# A nanobody against an AsnC family regulator

The target is an AsnC family transcriptional regulator from Halobacteria, possibly a single domain of it: MRHSAAWMSIWDDRILEYLQENGPSPVGEIAENEYIHVSQPTVSRRCQRLAEHGFTARVGNGVYVITERGKSYLAGELNAAENQPDQIPKMDSEPATEGKESGTNGT

The starting nanobody, numbered sequentially along its chain: QVQLQESGGGLVQAGGSLRLSCAASGSINTDALLGWYRQAPGKEREFVAGIESAGRSTYADSVKGRFTISRDNAKNTVYLQMNSLKPEDTAVYYCAVIPLVPVITGGSEQKVSPYWGQGTQVTVSS

Co-folded model of the target and the binder:
């Protein structure tokens, strides 16, 4: 049995199931799935939240892939002891050109 | 630590083909996503193709049907077969290894970041 968290939407399970079945996928393809009944912007937002919690990784151009943590969640086996206390992976899925975006990232 | 070495780049006429290889040395997590990215002059690096350990892959729209990613797990090598090349494919191509295992230390944090190769130039002349 899956142990969802208060931050999760019912669509998060559908997104993770899609990624487990289909492998790395762009948000647009996820949003076209017949079992996912929310808009592409909503799917994008959910994928980002899943990535912040380590269930997916963003690999660029709106492409996401399920992580081992995401697979463990789907199996009802979210095992913090094997993966240590929950830490959200900070995957830089955008191309690593950041060495030269200095100055203009002003906040 | 993982070190990545791309090869197979070069100059080719439009409509031609190239095959890129990326050999990884060191320890690779078997659950990593292997990918190819590219960066043209004055542009941000963009995703081209990715393949996970079970062999499922995805492609950027701009290369679908022309490029094929594949992997040889025994050799820790990923390939990108590029057919029907166009001048807009001109870029430095980077191999990447993206770990898919969460950082797992109680008091320690490790950022999950791609390991990047040095890049190989692909130039497509018209």
């Amino acid at each position: 049995m899956r142990h969802s968290a208060a931050w999760m939407s019912i669509w998060d399970d559908r997104i993770l199931e899609y990624l487990q079945e289909n492998g790395p996928s762009p948000v647009g393809e996820i949003a076209e799935n017949e079992y996912i009944h929310v808009s592409q912007p909503t799917v994008s937002r959910r994928c980002q939240r899943l990535a912040e919690h380590g269930f997916t990784a963003r690999v660029g151009n709106g492409v996401y892939v399920i992580t081992e943590r995401g697979k463990s969640y789907l199996a009802g086996e979210l095992n913090a002891a094997e993966n240590q206390p929950d830490q959200i992976p900070k995957m830089d899925s955008e191309p690593a050109t950041e060495g030269k975006e200095s100055g203009t990232n002003g906040t | 630590q993982v070190q990545l070495q791309e090869s197979g780049g070069g100059l080719v006429q439009a409509g031609g083909s190239l095959r890129l290889s990326c050999a990884a040395s060191g320890s690779i997590n078997t659950d990593a996503l292997l990918g190819w990215y590219r960066q043209a002059p004055g542009k941000e690096r963009e995703f081209v193709a990715g393949i996970e350990s079970a062999g499922r892959s995805t492609y950027a729209d701009s290369v679908k049907g022309r490029f094929t990613i594949s992997r040889d797990n025994a050799k820790n090598t990923v390939y990108l077969q590029m057919n029907s090349l166009k001048p807009e494919d001109t870029a430095v191509y980077y191999c990447a290894v993206i770990p898919l295992v969460p950082v797992i230390t109680g008091g320690s944090e490790q950022k999950v970041s791609p390991y990047w190769g040095q890049g190989t130039q692909v130039t497509v002349s018209s």

All structures and effects on binding described here come from computation, not experiment.

## CDR3 position 100 and accompanying mutations

Q: After L100F and P114A, how well does this binder bind?

A: Probably far less well than the parent sequence, here the starting design. The binder's L100 lies against target V65 and shares a backbone hydrogen bond with target E68, while its P114 has no stable contact. The mutant has no reliable pose, and the two mutations cannot be separated.

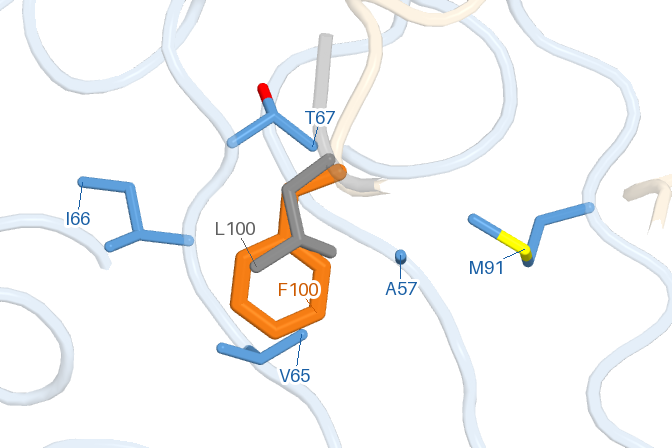
L100F overlaid on the parent pose near target V65, with the old side chain gray, the new one orange and target residues blue. These views use one predicted model apiece and draw its polar contacts as dashes; the text counts only contacts that most of the models share.

Q: Does L100S alone improve binding?

A: No, a large regression is predicted, with no dependable pose. Serine could still make the backbone bond to target E68, so the likely loss is leucine's hydrophobic contact with target V65.

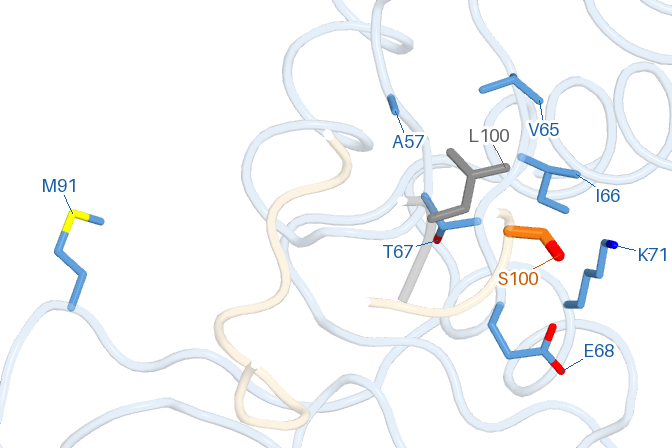
L100S beside target V65, T67 and E68.

Q: With L100I and T105S, does the binder become less sticky?

A: Yes, it is predicted to be far less sticky, and its placement is uncertain. The binder's T105 has no regular contact to lose. Isoleucine is hydrophobic but branches nearer the backbone than leucine, so shape may matter beside target V65, though T105S could contribute.

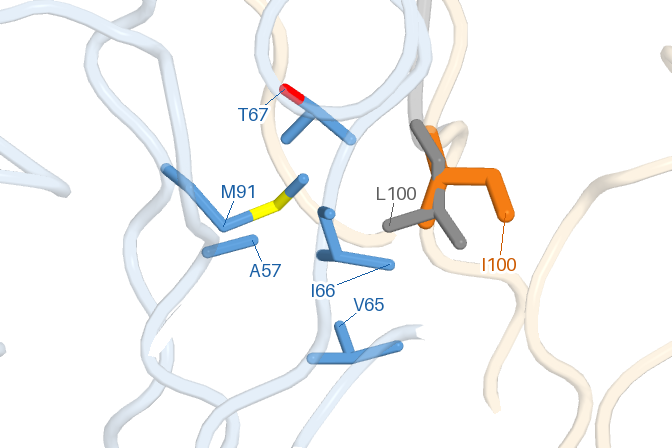
L100I overlaid on the parent pose near target V65 and I66.

Q: How does the binder fare after L100D and I104Y?

A: Probably far worse, with no trustworthy pose. Aspartate would bring negative charge beside target V65 and E68, while tyrosine replaces the binder's I104, which rests on target Q84. Either could be responsible.

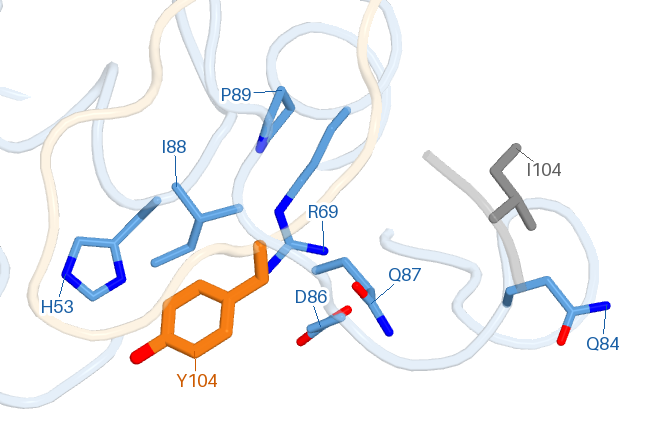
I104Y overlaid on the parent pose near target R69, Q84 and Q87.

Q: Are S57T and L100F together an improvement?

A: No, predicted binding falls sharply and no clear pose emerges. The binder's S57, in CDR2, only grazes target P24. Both mutants carrying L100F fare poorly, suggesting that its ring fits badly, although it is never tested alone.

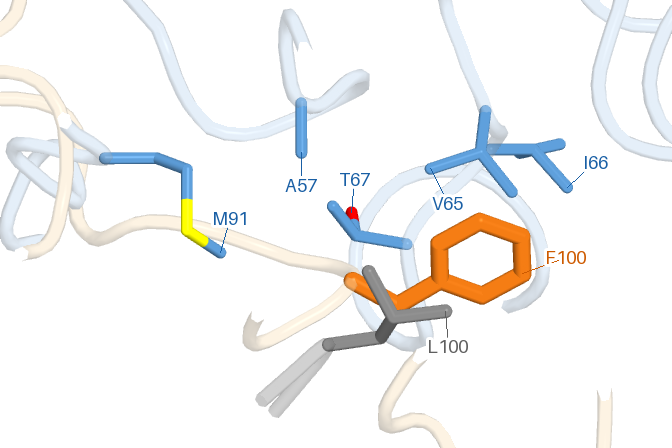
L100F overlaid on the parent pose near target A57, V65 and T67.

## Across the three CDR loops

Q: Does L33Y make the binder less sticky?

A: Yes, less sticky in the prediction. Tyrosine at this CDR1 position touches target P24 and V59, as leucine does, but the pose shifts. The binder's L100 gains target T67, while its framework F47 stops packing against target N61. The larger ring may displace the binder.

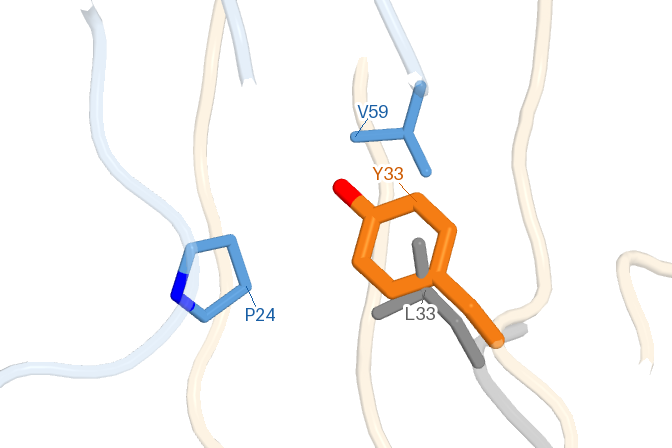
L33Y beside target P24 and V59.

Q: After T105R, how well does it bind?

A: Probably better, and this mutant becomes the parent sequence. Where threonine in CDR3 makes no lasting contact, the long, positive arginine rests against target D86 and forms a salt bridge with it. The pose also adjusts, bringing the binder's Y37 onto target M91 and its V103 and V112 onto target Q87, which may share the credit.

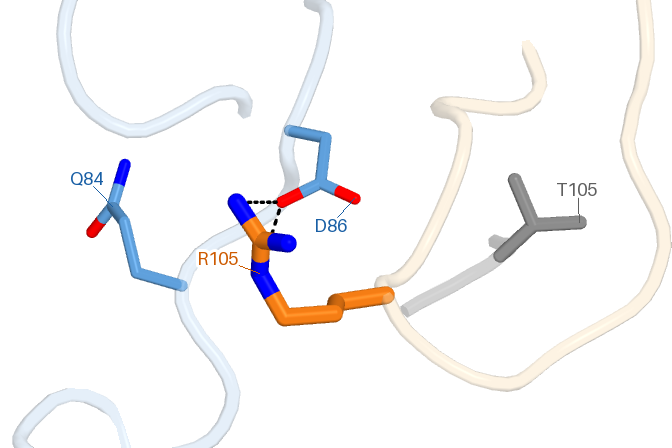
T105R beside target Q84 and D86.

Q: Is R56K an improvement?

A: No, predicted binding is about the same, so the parent stays. The binder's R56, in CDR2, hydrogen-bonds to the backbone of target Q20 and E21 and lies along N22 and G23. Lysine keeps all but the Q20 bond and adds packing against E21. As the pose shifts, the binder's L33 gains target V65 and its R105 loses the salt bridge, so that bridge may be dispensable.

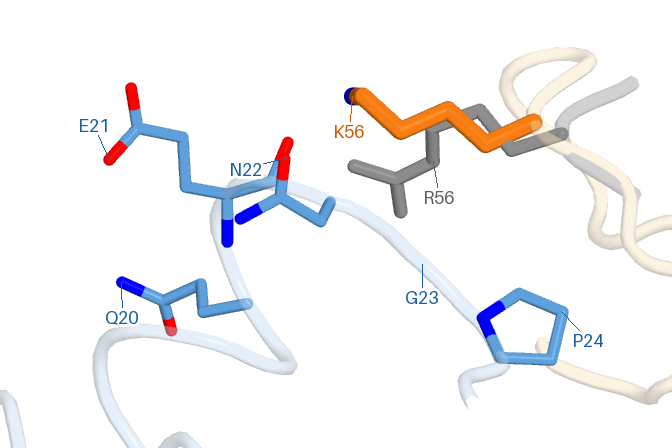
R56K beside target residues Q20 to P24.

Q: Does P114Y reduce stickiness?

A: Yes, by prediction. In the current parent, the binder's P114 in CDR3 sits against target M91. Tyrosine instead hydrogen-bonds to the backbone of target R58, and the pose moves. The binder's Y37 and I98 lose target M91, and its V103 loses target Q87. One new bond apparently cannot repay the lost packing.

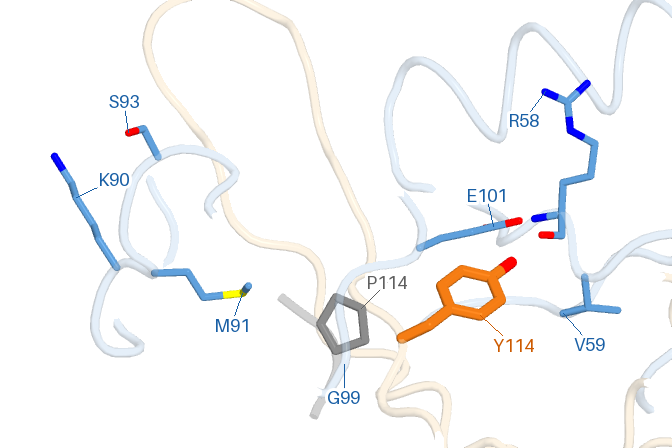
P114Y near target R58, V59 and M91.

Q: How well does it bind after E52F and S57A?

A: Probably far less well, with no credible pose. In CDR2, the binder's E52 leans on target P24, which its S57 merely brushes. A rigid ring might crowd that spot, but neither mutation is isolated.

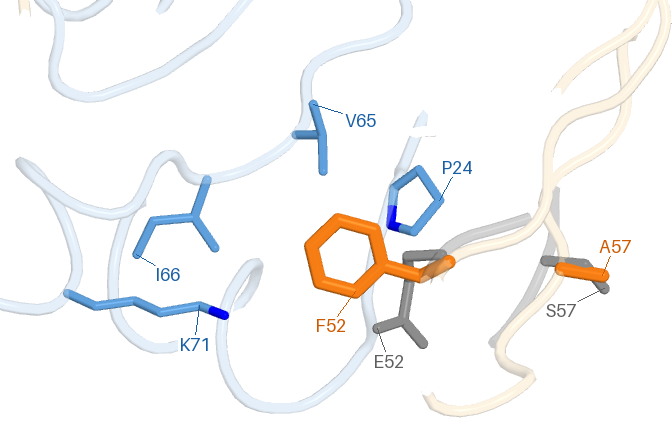
E52F and S57A overlaid on the parent pose near target P24 and V65.

Q: Does R56Y improve binding?

A: No, a regression is predicted. Tyrosine loses the bond to target Q20 but keeps the one to E21 and lies along E21, N22 and G23. Lysine does the same without penalty, so these contacts do not explain the drop. A flexible, positive side chain may better suit the acidic E21 and nearby backbone oxygens.

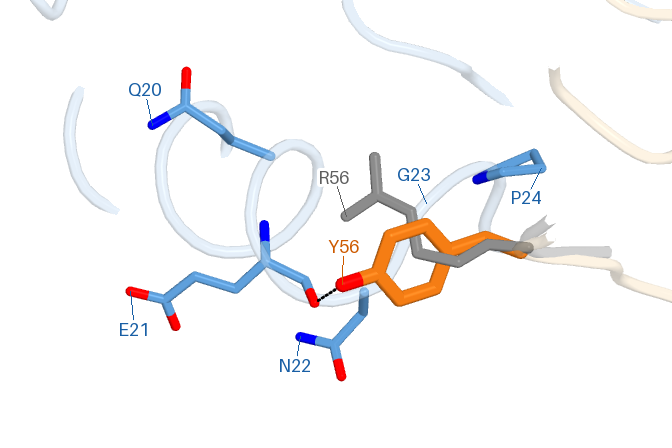
R56Y beside target Q20, E21, N22 and G23.

Q: With L33I and T58Y, is the binder less sticky?

A: Yes, far less in the prediction, and its pose is unresolved. The binder's L33 touches target P24 and V59, and its T58 touches target P24 and V63. Reshaping one and enlarging the other may spoil their joint fit around P24.

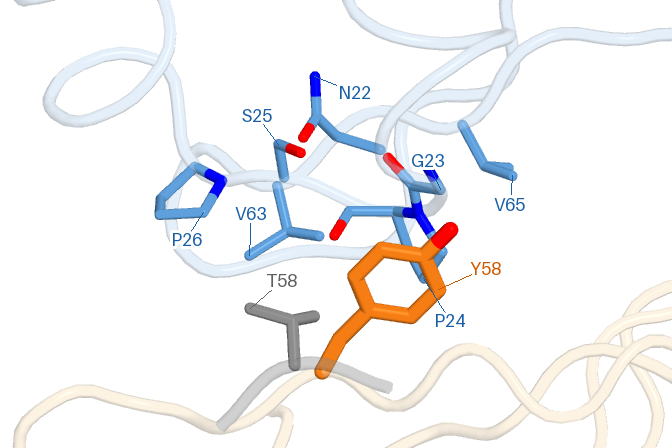
T58Y overlaid on the parent pose near target P24 and V63.

Q: What happens to binding after S57V and R105Y?

A: It probably weakens. Valine, like serine, hardly reaches target P24. Tyrosine gives up arginine's salt bridge to target D86 and only skims target E52. In the shifted pose, the binder's P102 gains target E68, but packing against target M91 and Q87 is lost. This resembles undoing T105R, though S57V may contribute.

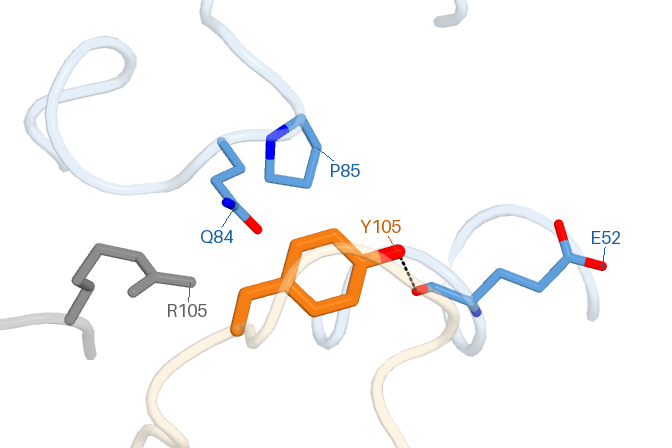
R105Y near target E52 and Q84, with the parent overlaid on the new pose.

## Along CDR3

Q: Do L100P and P114A represent an improvement?

A: No, a large regression is predicted, without a reliable pose. Proline constrains the binder's backbone where it bonds to target E68, and removes leucine's reach toward target V65. Alanine may also weaken the contact with target M91.

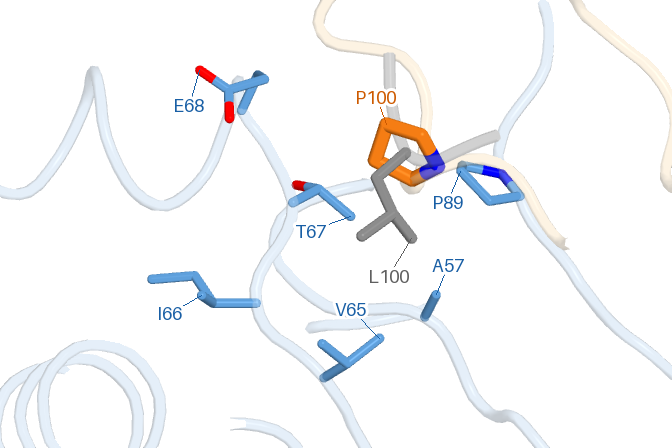
L100P overlaid on the parent pose near target V65 and E68.

Q: With I104V and Q110L, does the binder become less sticky?

A: No, it is predicted to be stickier, and both mutations enter the parent sequence. Position 104 stays marginal, brushing target Q87 instead of D86. Glutamine at 110 has no stable contact, whereas hydrophobic leucine settles against target H53, G54 and R69, making it the likelier, though unproven, contributor.

The pose shifts too. The binder's D31 trades packing against target E68 for a salt bridge with target K71, its P102 gains target G54 and T67, and its Y37 and I98 release target M91.

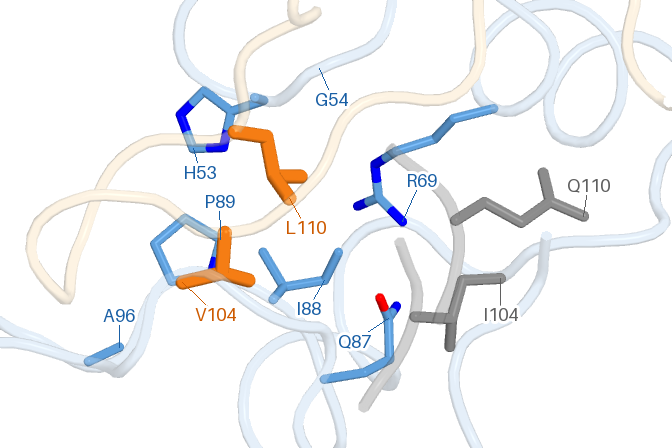
Q110L and I104V near target H53, G54, R69 and Q87, with the parent overlaid on the new pose.

Q: After V103I and G106R, how well does it bind?

A: Probably about as well as before, so the parent stays. The pose moves, but neither binder position holds a steady target contact before or after, which may explain the tolerance.

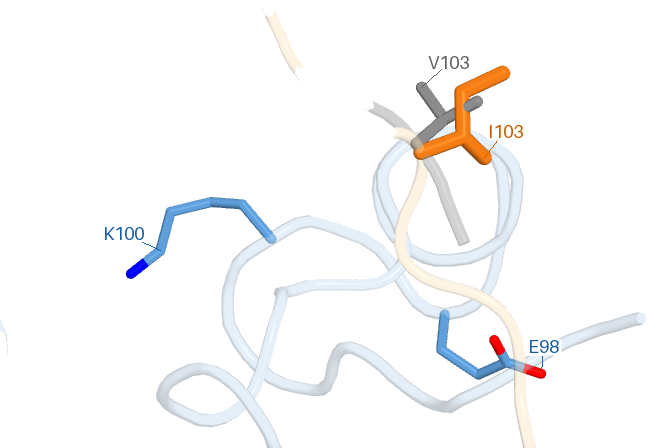
V103I near target E98 and K100.

## The overall interface

The best design carries I104V, T105R and Q110L. It has a confidently modelled interface and is predicted to bind far better than the start.

Its sequence: QVQLQESGGGLVQAGGSLRLSCAASGSINTDALLGWYRQAPGKEREFVAGIESAGRSTYADSVKGRFTISRDNAKNTVYLQMNSLKPEDTAVYYCAVIPLVPVVRGGSELKVSPYWGQGTQVTVSS

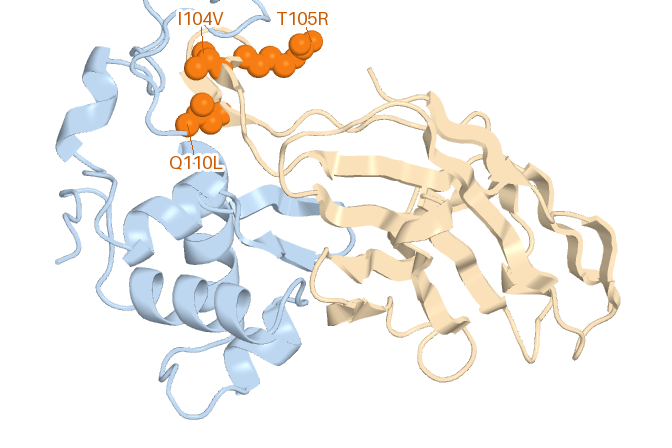
The final complex, with the target pale blue, the binder pale orange and mutated side chains as orange spheres.

Q: What does this target want from a binder?

A: The predictions favor hydrophobic cover for target V59, supplied by the binder's L33, Y37, F47 and I98, with Y37 also bonding to its backbone. Target P24 is flanked by the binder's L33, E52 and T58. Leucine is preferred at binder position 100, against target V65 and backbone-bonded to E68, while the binder's P102 and L110 share the patch around target G54 and R69.

At the edges, the predictions favor arginine or lysine at binder position 56, and the binder's D31 and K64 pair with target K71 and E29. Arginine at 105 helps when introduced, but has no steady contact in the final pose.

They argue against replacing the binder's L100, since every mutant doing so loses its pose, although only serine is tested alone. They also disfavor tyrosine at binder positions 33, 56 and 114 and, less certainly, bulky rings at 52 and 58.